# Nanobody replacements against an Emcibacter Hpt domain-containing protein

The target is an Hpt domain-containing protein from Emcibacter.

Target sequence: MHHNSKKLDTDQLEQMLGGVNKTQVAPIVEELFRDFSERRAILAAAIQDRDYKSCRIQAHSLKSLSQTFGFEALNQLARKLEEACRNNDDRDIEQIAQGVFDLMGASKEALTLYLAEKGR

Starting nanobody (both chains are numbered sequentially): QVQLAETGGGLVQPGGARTLSCAASESIRSFSSMGWYRQAPGKPRELVAEIFVEDVTIYGDSLKGRFTISRDNAANTVNLQMNNLAPEDTALYYCNARLSTLTGSRDYWGQGTQVTVSS

Predicted complex (target, then binder):
């Protein structure tokens, strides 16, 4: 079975933003991007230190954040990272984390482009 | 240096199907992702499909479920099955592979293969 995912589920994103005042969208996005940068650094250090408990915690948080913002592909890969950390699969953890970093970047770009197209 | 070679392009009639294949000089298991992009004349390059480790896939918005990306570890290729092709699918199709480390990433690109859907 293929895992077909979106970088950004715009229906989910708009549903999340629909309860948010228009002037609050930019601060929310800025906080998200700051959180992404911080989590990437923590996750990278955890992988280098083979601290898979910390890695699992970060993957769990990314899973929740991704669901909220509609980052479906990131959500799916973060879930797999969490599972790999639970199983202590060293090789799988590093490769999956590399994909998570890529999807964090791609999701940020997709969100930025979508908001620009909407005049936000 | 990673090299990517696309095959499977050519002329196809509307409604037809075609499979593109991308062979890599290194094991495809070493990349964090591989994918297909396309560029039509006068348009920006756009994502067609991307496949990550654990077979997480994403597709460009305009494809309407007509394209499928897959990995063939035995052949060391990433393949793009294209169905129900239309003139708007005419483009140069590029294979991409991304090699990520904890500190950064590099993209590798093929030369591209032309797909032309007759009008």
């Amino acid at each position: 079975m293929h895992h077909n995912s979106k970088k950004l589920d715009t229906d989910q994103l708009e549903q999340m933003l629909g309860g948010v005042n228009k002037t609050q969208v930019a601060p929310i996005v800025e906080e998200l991007f700051r959180d992404f940068s911080e989590r990437r650094a923590i996750l990278a250090a955890a992988i280098q230190d083979r601290d898979y408990k910390s890695c699992r915690i970060q993957a769990h948080s990314l899973k929740s954040l991704s669901q909220t913002f509609g980052f479906e592909a990131l959500n799916q890969l973060a879930r797999k990272l969490e599972e790999a950390c639970r199983n202590n699969d060293d090789r799988d953890i590093e490769q999956i984390a590399q994909g998570v970093f890529d999807l964090m970047g791609a999701s940020k770009e997709a969100l930025t482009l979508y908001l620009a197209e909407k005049g936000r | 240096q990673v090299q990517l070679a696309e095959t499977g392009g050519g002329l196809v009639q509307p409604g037809g199907a075609r499979t593109l294949s991308c062979a890599a000089s290194e094991s495809i298991r070493s990349f964090s992702s591989m994918g297909w992009y396309r560029q039509a004349p006068g348009k920006p390059r756009e994502l067609v499909a991307e496949i990550f480790v654990e077979d997480v896939t994403i597709y460009g918005d305009s494809l309407k479920g007509r394209f499928t990306i897959s990995r063939d570890n035995a052949a060391n290729t990433v393949n793009l099955q294209m169905n129900n092709l239309a003139p708007e699918d005419t483009a140069l199709y590029y294979c991409n592979a991304r090699l990520s480390t904890l500190t950064g990433s590099r993209d590798y690109w093929g030369q591209g293969t032309q797909v032309t859907v007759s009008s």

All structures and changes in binding reported here are predictions, not measurements.

## Y to F at position 59

The binder's Y59, in CDR2, lies against N4 in the target's N-terminal loop. For the complex, Y to F is a predicted affinity-neutral change. F59 keeps that contact, suggesting that the hydroxyl adds little. The starting design remains the incumbent.

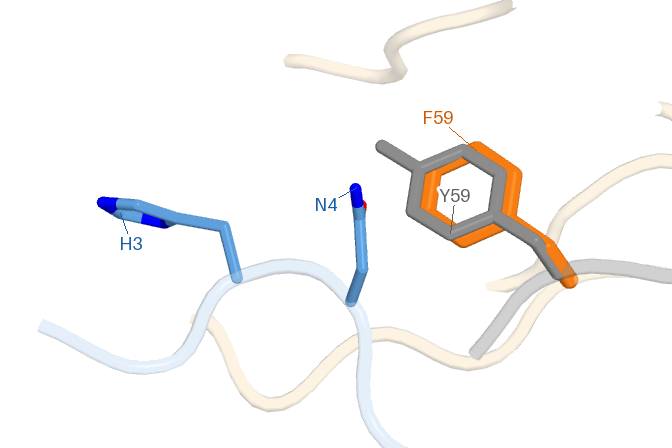
Y to F at position 59 beside target H3 and N4, with the old side chain gray, the new one orange and target residues blue. These views use one predicted model apiece and draw its polar contacts as dashes; a bond that most other predictions lack is treated as absent in the text.

## S to D at position 100

In CDR3, S100 hydrogen-bonds to target D102, rests against target Q98 and makes a backbone hydrogen bond to it. When aspartate is introduced here, predicted binding is greatly weakened. No reliable pose emerges, probably because a hydrogen-bond donor gives way to a negative charge facing another. The incumbent stays.

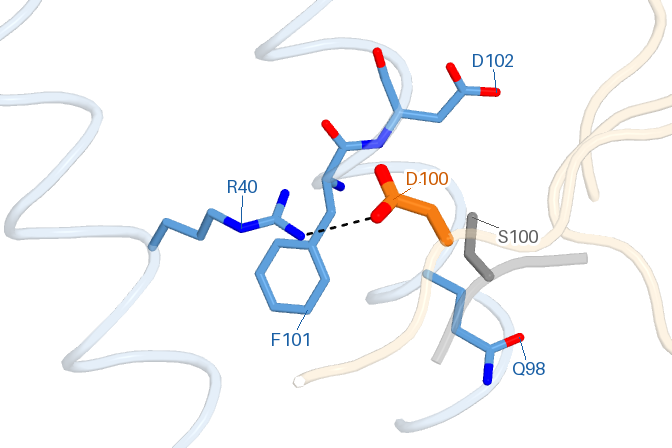
S to D at position 100, with target R40, Q98, F101 and D102.

## L to R at position 99

L99, also in CDR3, has no consistent contact with the target. According to the prediction, arginine makes the binder no better or worse at holding on. R99 finds no lasting partner either, and the loss of links from binder R29 to target Q95 and binder L102 to target I47 has no evident cost. The replacement is dropped.

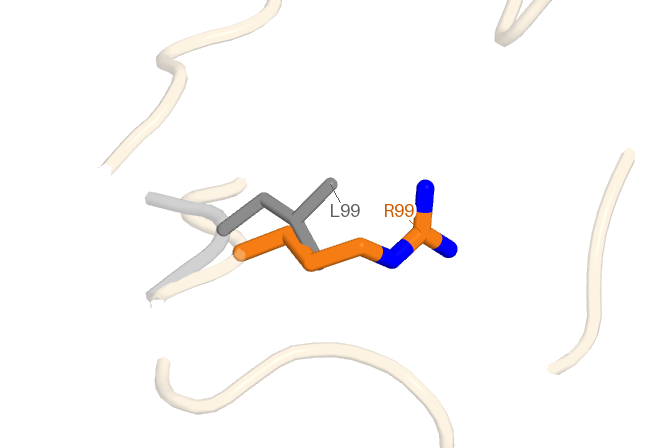
L to R at position 99, with no target residue near enough to draw.

## V to A at position 53

V53 in CDR2 sits against the target's helical Q95 and I96. The alanine mutant is computed to have enhanced affinity. A53 keeps both neighbors, while binder D55 and T57 gain contact with target H2. Binder V56 leaves target A73, and binder L102 leaves target I47 and Q48. The smaller side chain may let CDR2 settle differently. This mutant becomes the incumbent.

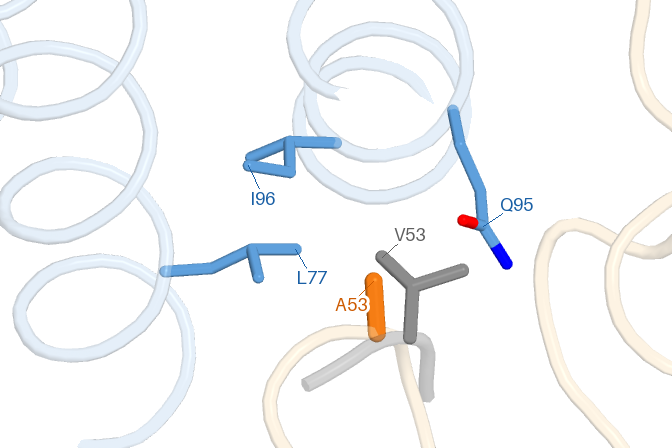
V to A at position 53, with target L77, Q95 and I96.

## D to R at position 55

The incumbent's D55, in CDR2, touches target H2. With arginine in its place, modelled binding is much weaker. The mutant has no dependable pose. A long cation may be unwelcome near target K80, or the loop may need aspartate for its shape. D55 is retained.

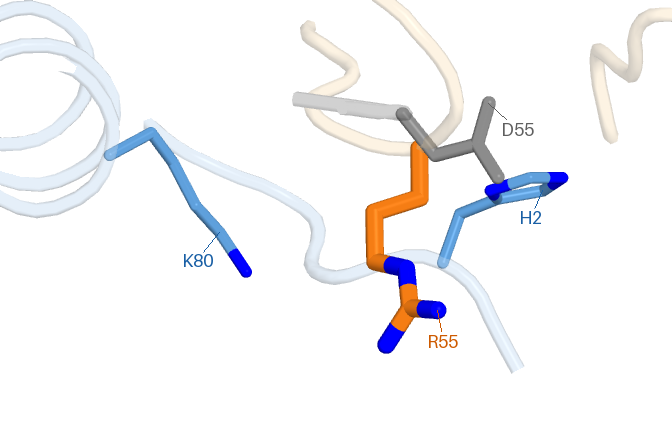
D to R at position 55, laid onto the earlier design's pose, with target H2 and K80.

## R to Y at position 98

The binder's R98, in CDR3, only grazes target D102. The prediction is that tyrosine makes the binder far worse at holding the target. No convincing complex forms. So light a contact hardly explains this, though arginine's charge may offset the acidic D102 even at a distance. The incumbent is unchanged.

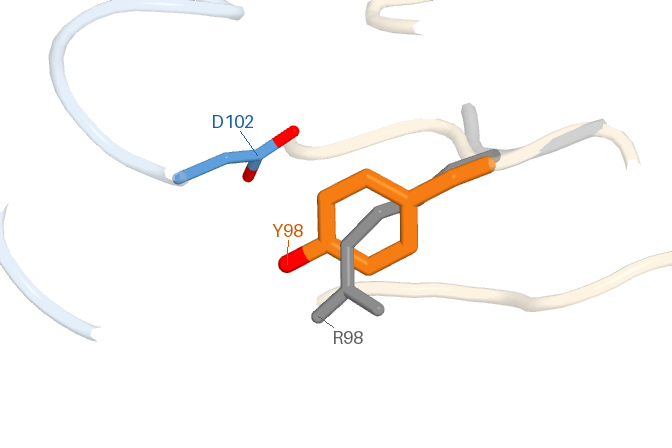
R to Y at position 98, laid onto the earlier design's pose, with target D102.

## S to M at position 32

S32 in CDR1 lies against target Q98 and hydrogen-bonds to target D102. S to M is predicted to reduce affinity sharply. The mutant cannot be placed with confidence. Methionine lacks a hydroxyl and is probably too long for this close approach to the helix. It is discarded.

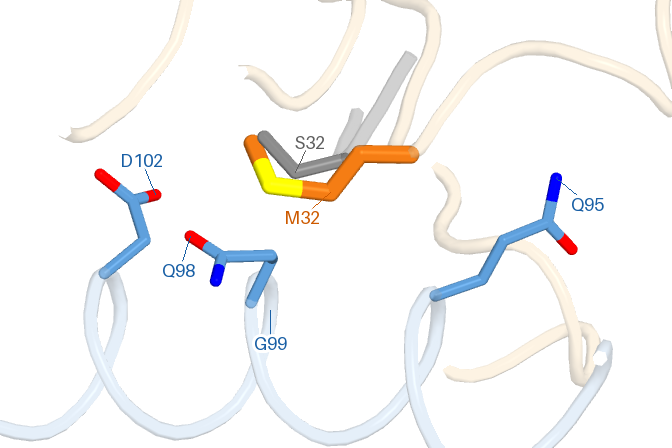
S to M at position 32, with target Q95, Q98, G99 and D102.

## S to T at position 32

The same serine, touching target Q98 and bonded to target D102, now becomes threonine. Predicted binding is left essentially unchanged. T32 keeps Q98 but gives up the hydrogen bond, and binder A53, E54 and T57 lose contact with target Q95, I96 and H2, respectively. A small polar side chain apparently fits, but the incumbent keeps serine.

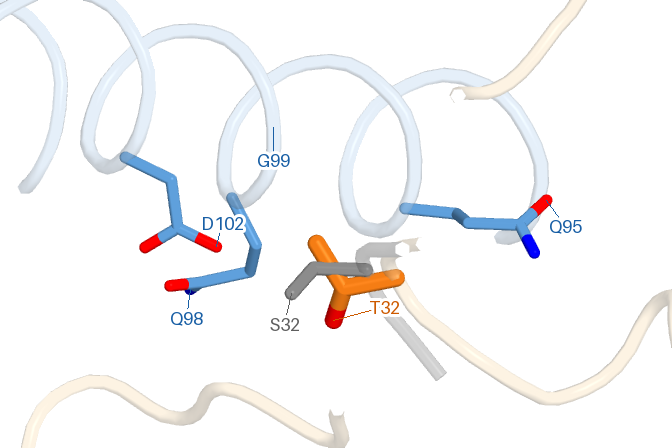
S to T at position 32, with target Q95, Q98, G99 and D102.

## F to G at position 52

The ring of F52, in CDR2, covers target L77, G99 and L103. By the prediction, glycine leaves the binder far less able to hold the target. No trustworthy pose remains, plausibly because nothing now fills the hydrophobic patch formed by the leucines and the glycine. F52 stays.

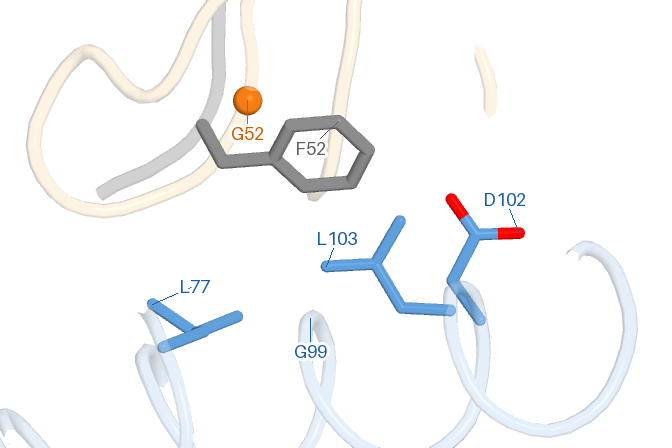
F to G at position 52, with target L77, G99, D102 and L103.

## F to R at position 31

F31 in CDR1 just brushes target Q95. The arginine mutant shows a large drop in computed affinity. R31 skims target Q98 instead, and binder F52 loses target G99. Binder V56 gains target K80, and binder Y59 forms a backbone hydrogen bond to target N4. These shifts do not readily explain the drop; phenylalanine may support the shape of CDR1. The incumbent stands.

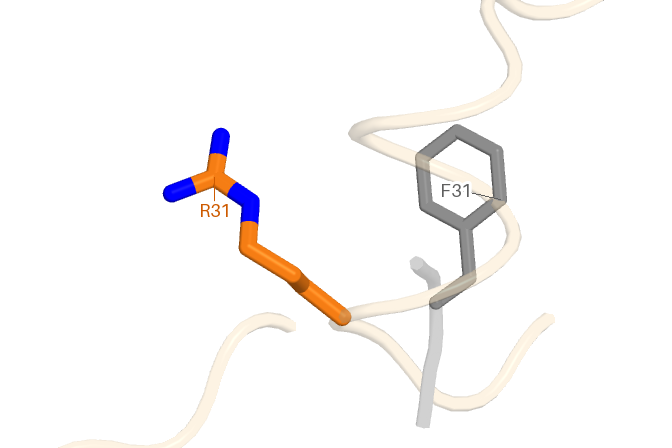
F to R at position 31, with no target residue near enough to draw.

## E to G at position 54

E54 in CDR2 presses against target K80 and I96, with its negative charge close to target D92. When glycine is introduced into the incumbent, predicted binding improves. G54 has only glancing contact with K80 and I96, so relief from repulsion by D92, or a more accommodating backbone, likely outweighs the lost packing. This mutant is the new incumbent, carrying A53 and G54.

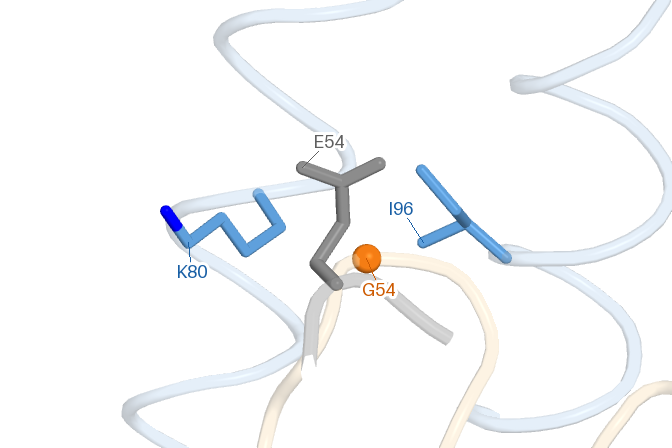
E to G at position 54, with target K80 and I96.

## S to T at position 32, with G54 present

The incumbent's S32 still touches target Q98 and hydrogen-bonds to target D102. According to the prediction, threonine now makes the binder better at holding the target. T32 keeps Q98 and trades the D102 bond for backbone and side-chain hydrogen bonding with target Q95, while binder S100 stops resting against Q98. The same replacement was neutral alongside E54, so G54 may permit this arrangement. T32 joins the incumbent.

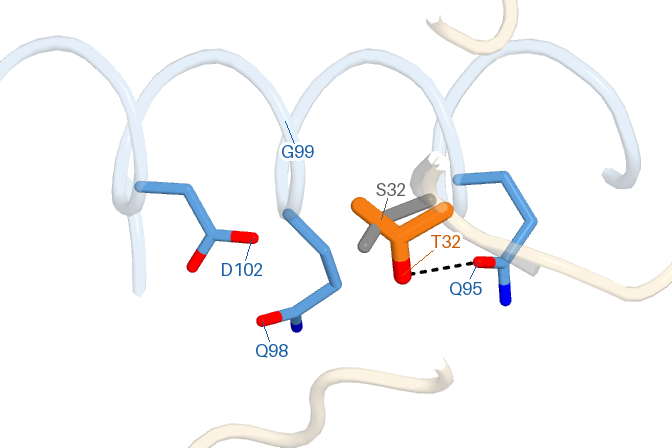
S to T at position 32 in the G54 background, with target Q95, Q98, G99 and D102.

## A to Y at position 53

The binder's A53 rests against target Q95 and I96. A to Y is neutral for predicted affinity. Y53 keeps these contacts and also touches and hydrogen-bonds to target D92. Binder R29 regains its backbone bond to Q95, and binder V56 regains target A73. However, binder T32 loses its hydrogen bonding to Q95, and binder L102 leaves target A44. Gains and losses seem to cancel, so bulk is tolerated here. A53 is kept.

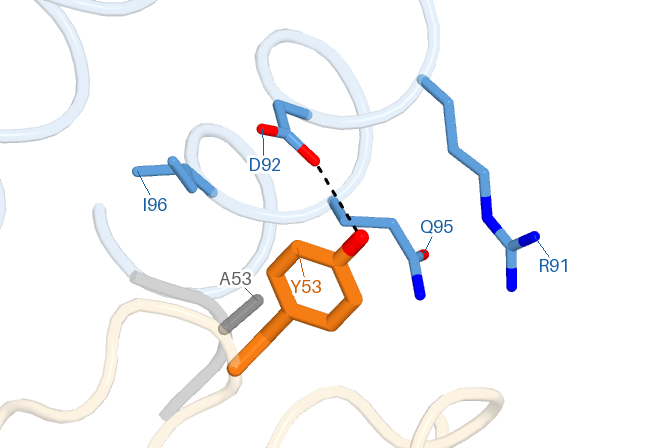
A to Y at position 53, with target R91, D92, Q95 and I96.

## I to F at position 58

I58 in CDR2 contacts K7 in the target's loop and A73 in a target helix. With phenylalanine introduced, modelled binding is weakened. F58 keeps A73 and reaches target L103 but loses K7, suggesting that the ring fits less well between loop and helix. The incumbent stays.

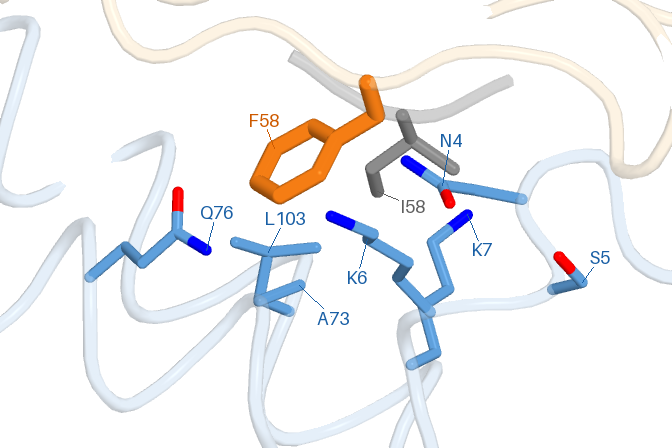
I to F at position 58, with nearby target residues including K7, A73 and L103.

## R to I at position 29

The incumbent's R29, in CDR1, forms a salt bridge with target D92. Isoleucine is predicted to make the binder worse at holding the target. I29 leans on target R91 instead, and binder T32 no longer hydrogen-bonds to target Q95. Nonpolar contact apparently cannot make up for these polar links. R29 is retained.

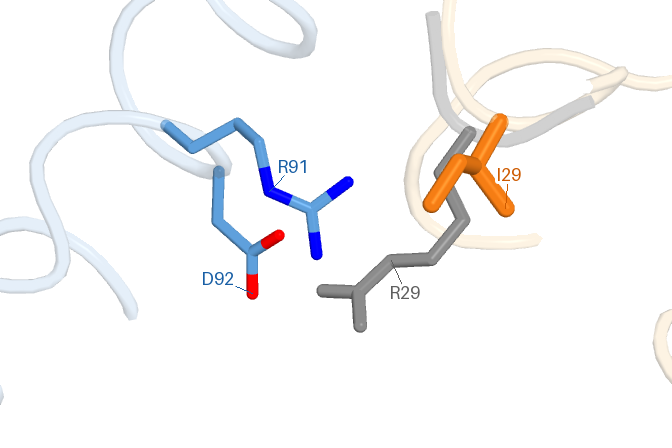
R to I at position 29, with target R91 and D92.

## I to L at position 51

I51 in CDR2 makes no persistent contact with the target. The leucine mutant has about the same computed affinity. L51 touches target H2 and binder V56 picks up target A73, but these contacts seem to add little. The incumbent is unchanged.

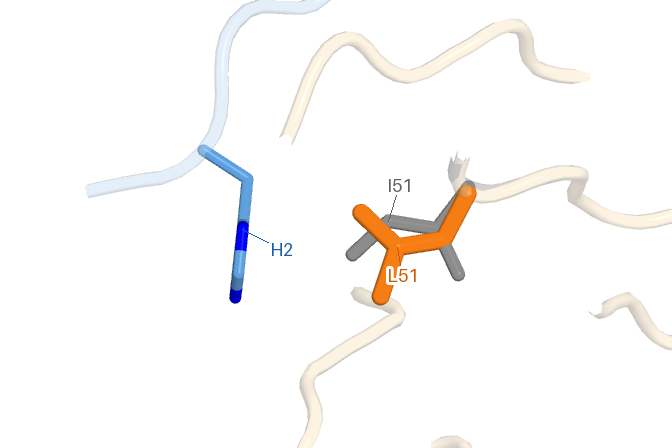
I to L at position 51, with target H2.

## The final design

The best design carries S to T at position 32, V to A at position 53 and E to G at position 54. It is predicted to bind far better than the starting nanobody, with a confidently modelled interface.

Final sequence: QVQLAETGGGLVQPGGARTLSCAASESIRSFTSMGWYRQAPGKPRELVAEIFAGDVTIYGDSLKGRFTISRDNAANTVNLQMNNLAPEDTALYYCNARLSTLTGSRDYWGQGTQVTVSS

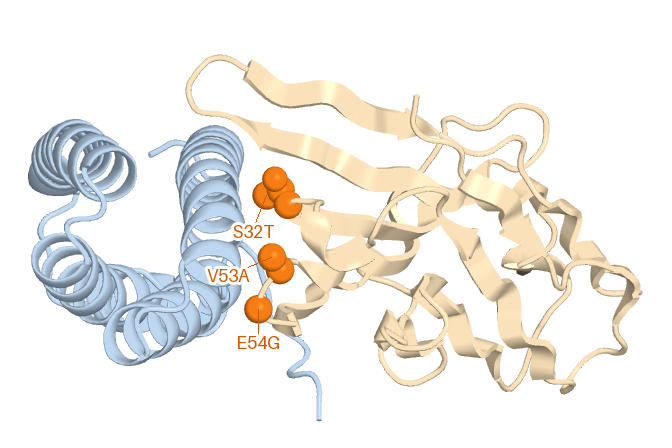
The final complex, with the target pale blue, the binder pale orange and side chains that differ from the start as orange spheres.

## What this target wants from a binder

The predictions favor a large hydrophobic side chain at binder position 52, covering target L77, G99 and L103. Nearby, binder V56 lies on target Q76 and L77, and binder L102 on target A44 and F101. Binder T57 hydrogen-bonds to the backbone of target H3 and S5, although neither it nor V56 nor L102 was varied. Along that same target loop, isoleucine is preferred to phenylalanine at binder position 58, and either tyrosine or phenylalanine serves at 59.

The target's acidic residues favor positive charges and hydrogen-bond donors. In the final model, binder R29 pairs with target D92, binder R98 pairs with target D102, and binder S100 hydrogen-bonds to that same aspartate. Binder position 32 suits a small hydroxyl-bearing residue, with threonine preferred once glycine occupies 54. At 53, alanine is favored over valine, and tyrosine does about as well as alanine.

The predictions argue against acidic side chains at binder positions 54 and 100, methionine at 32, and loss of the ring at 52 or the arginines at 29 and 98. They also disfavor arginine in place of binder F31 or D55, so a residue with little target contact is not necessarily free to change.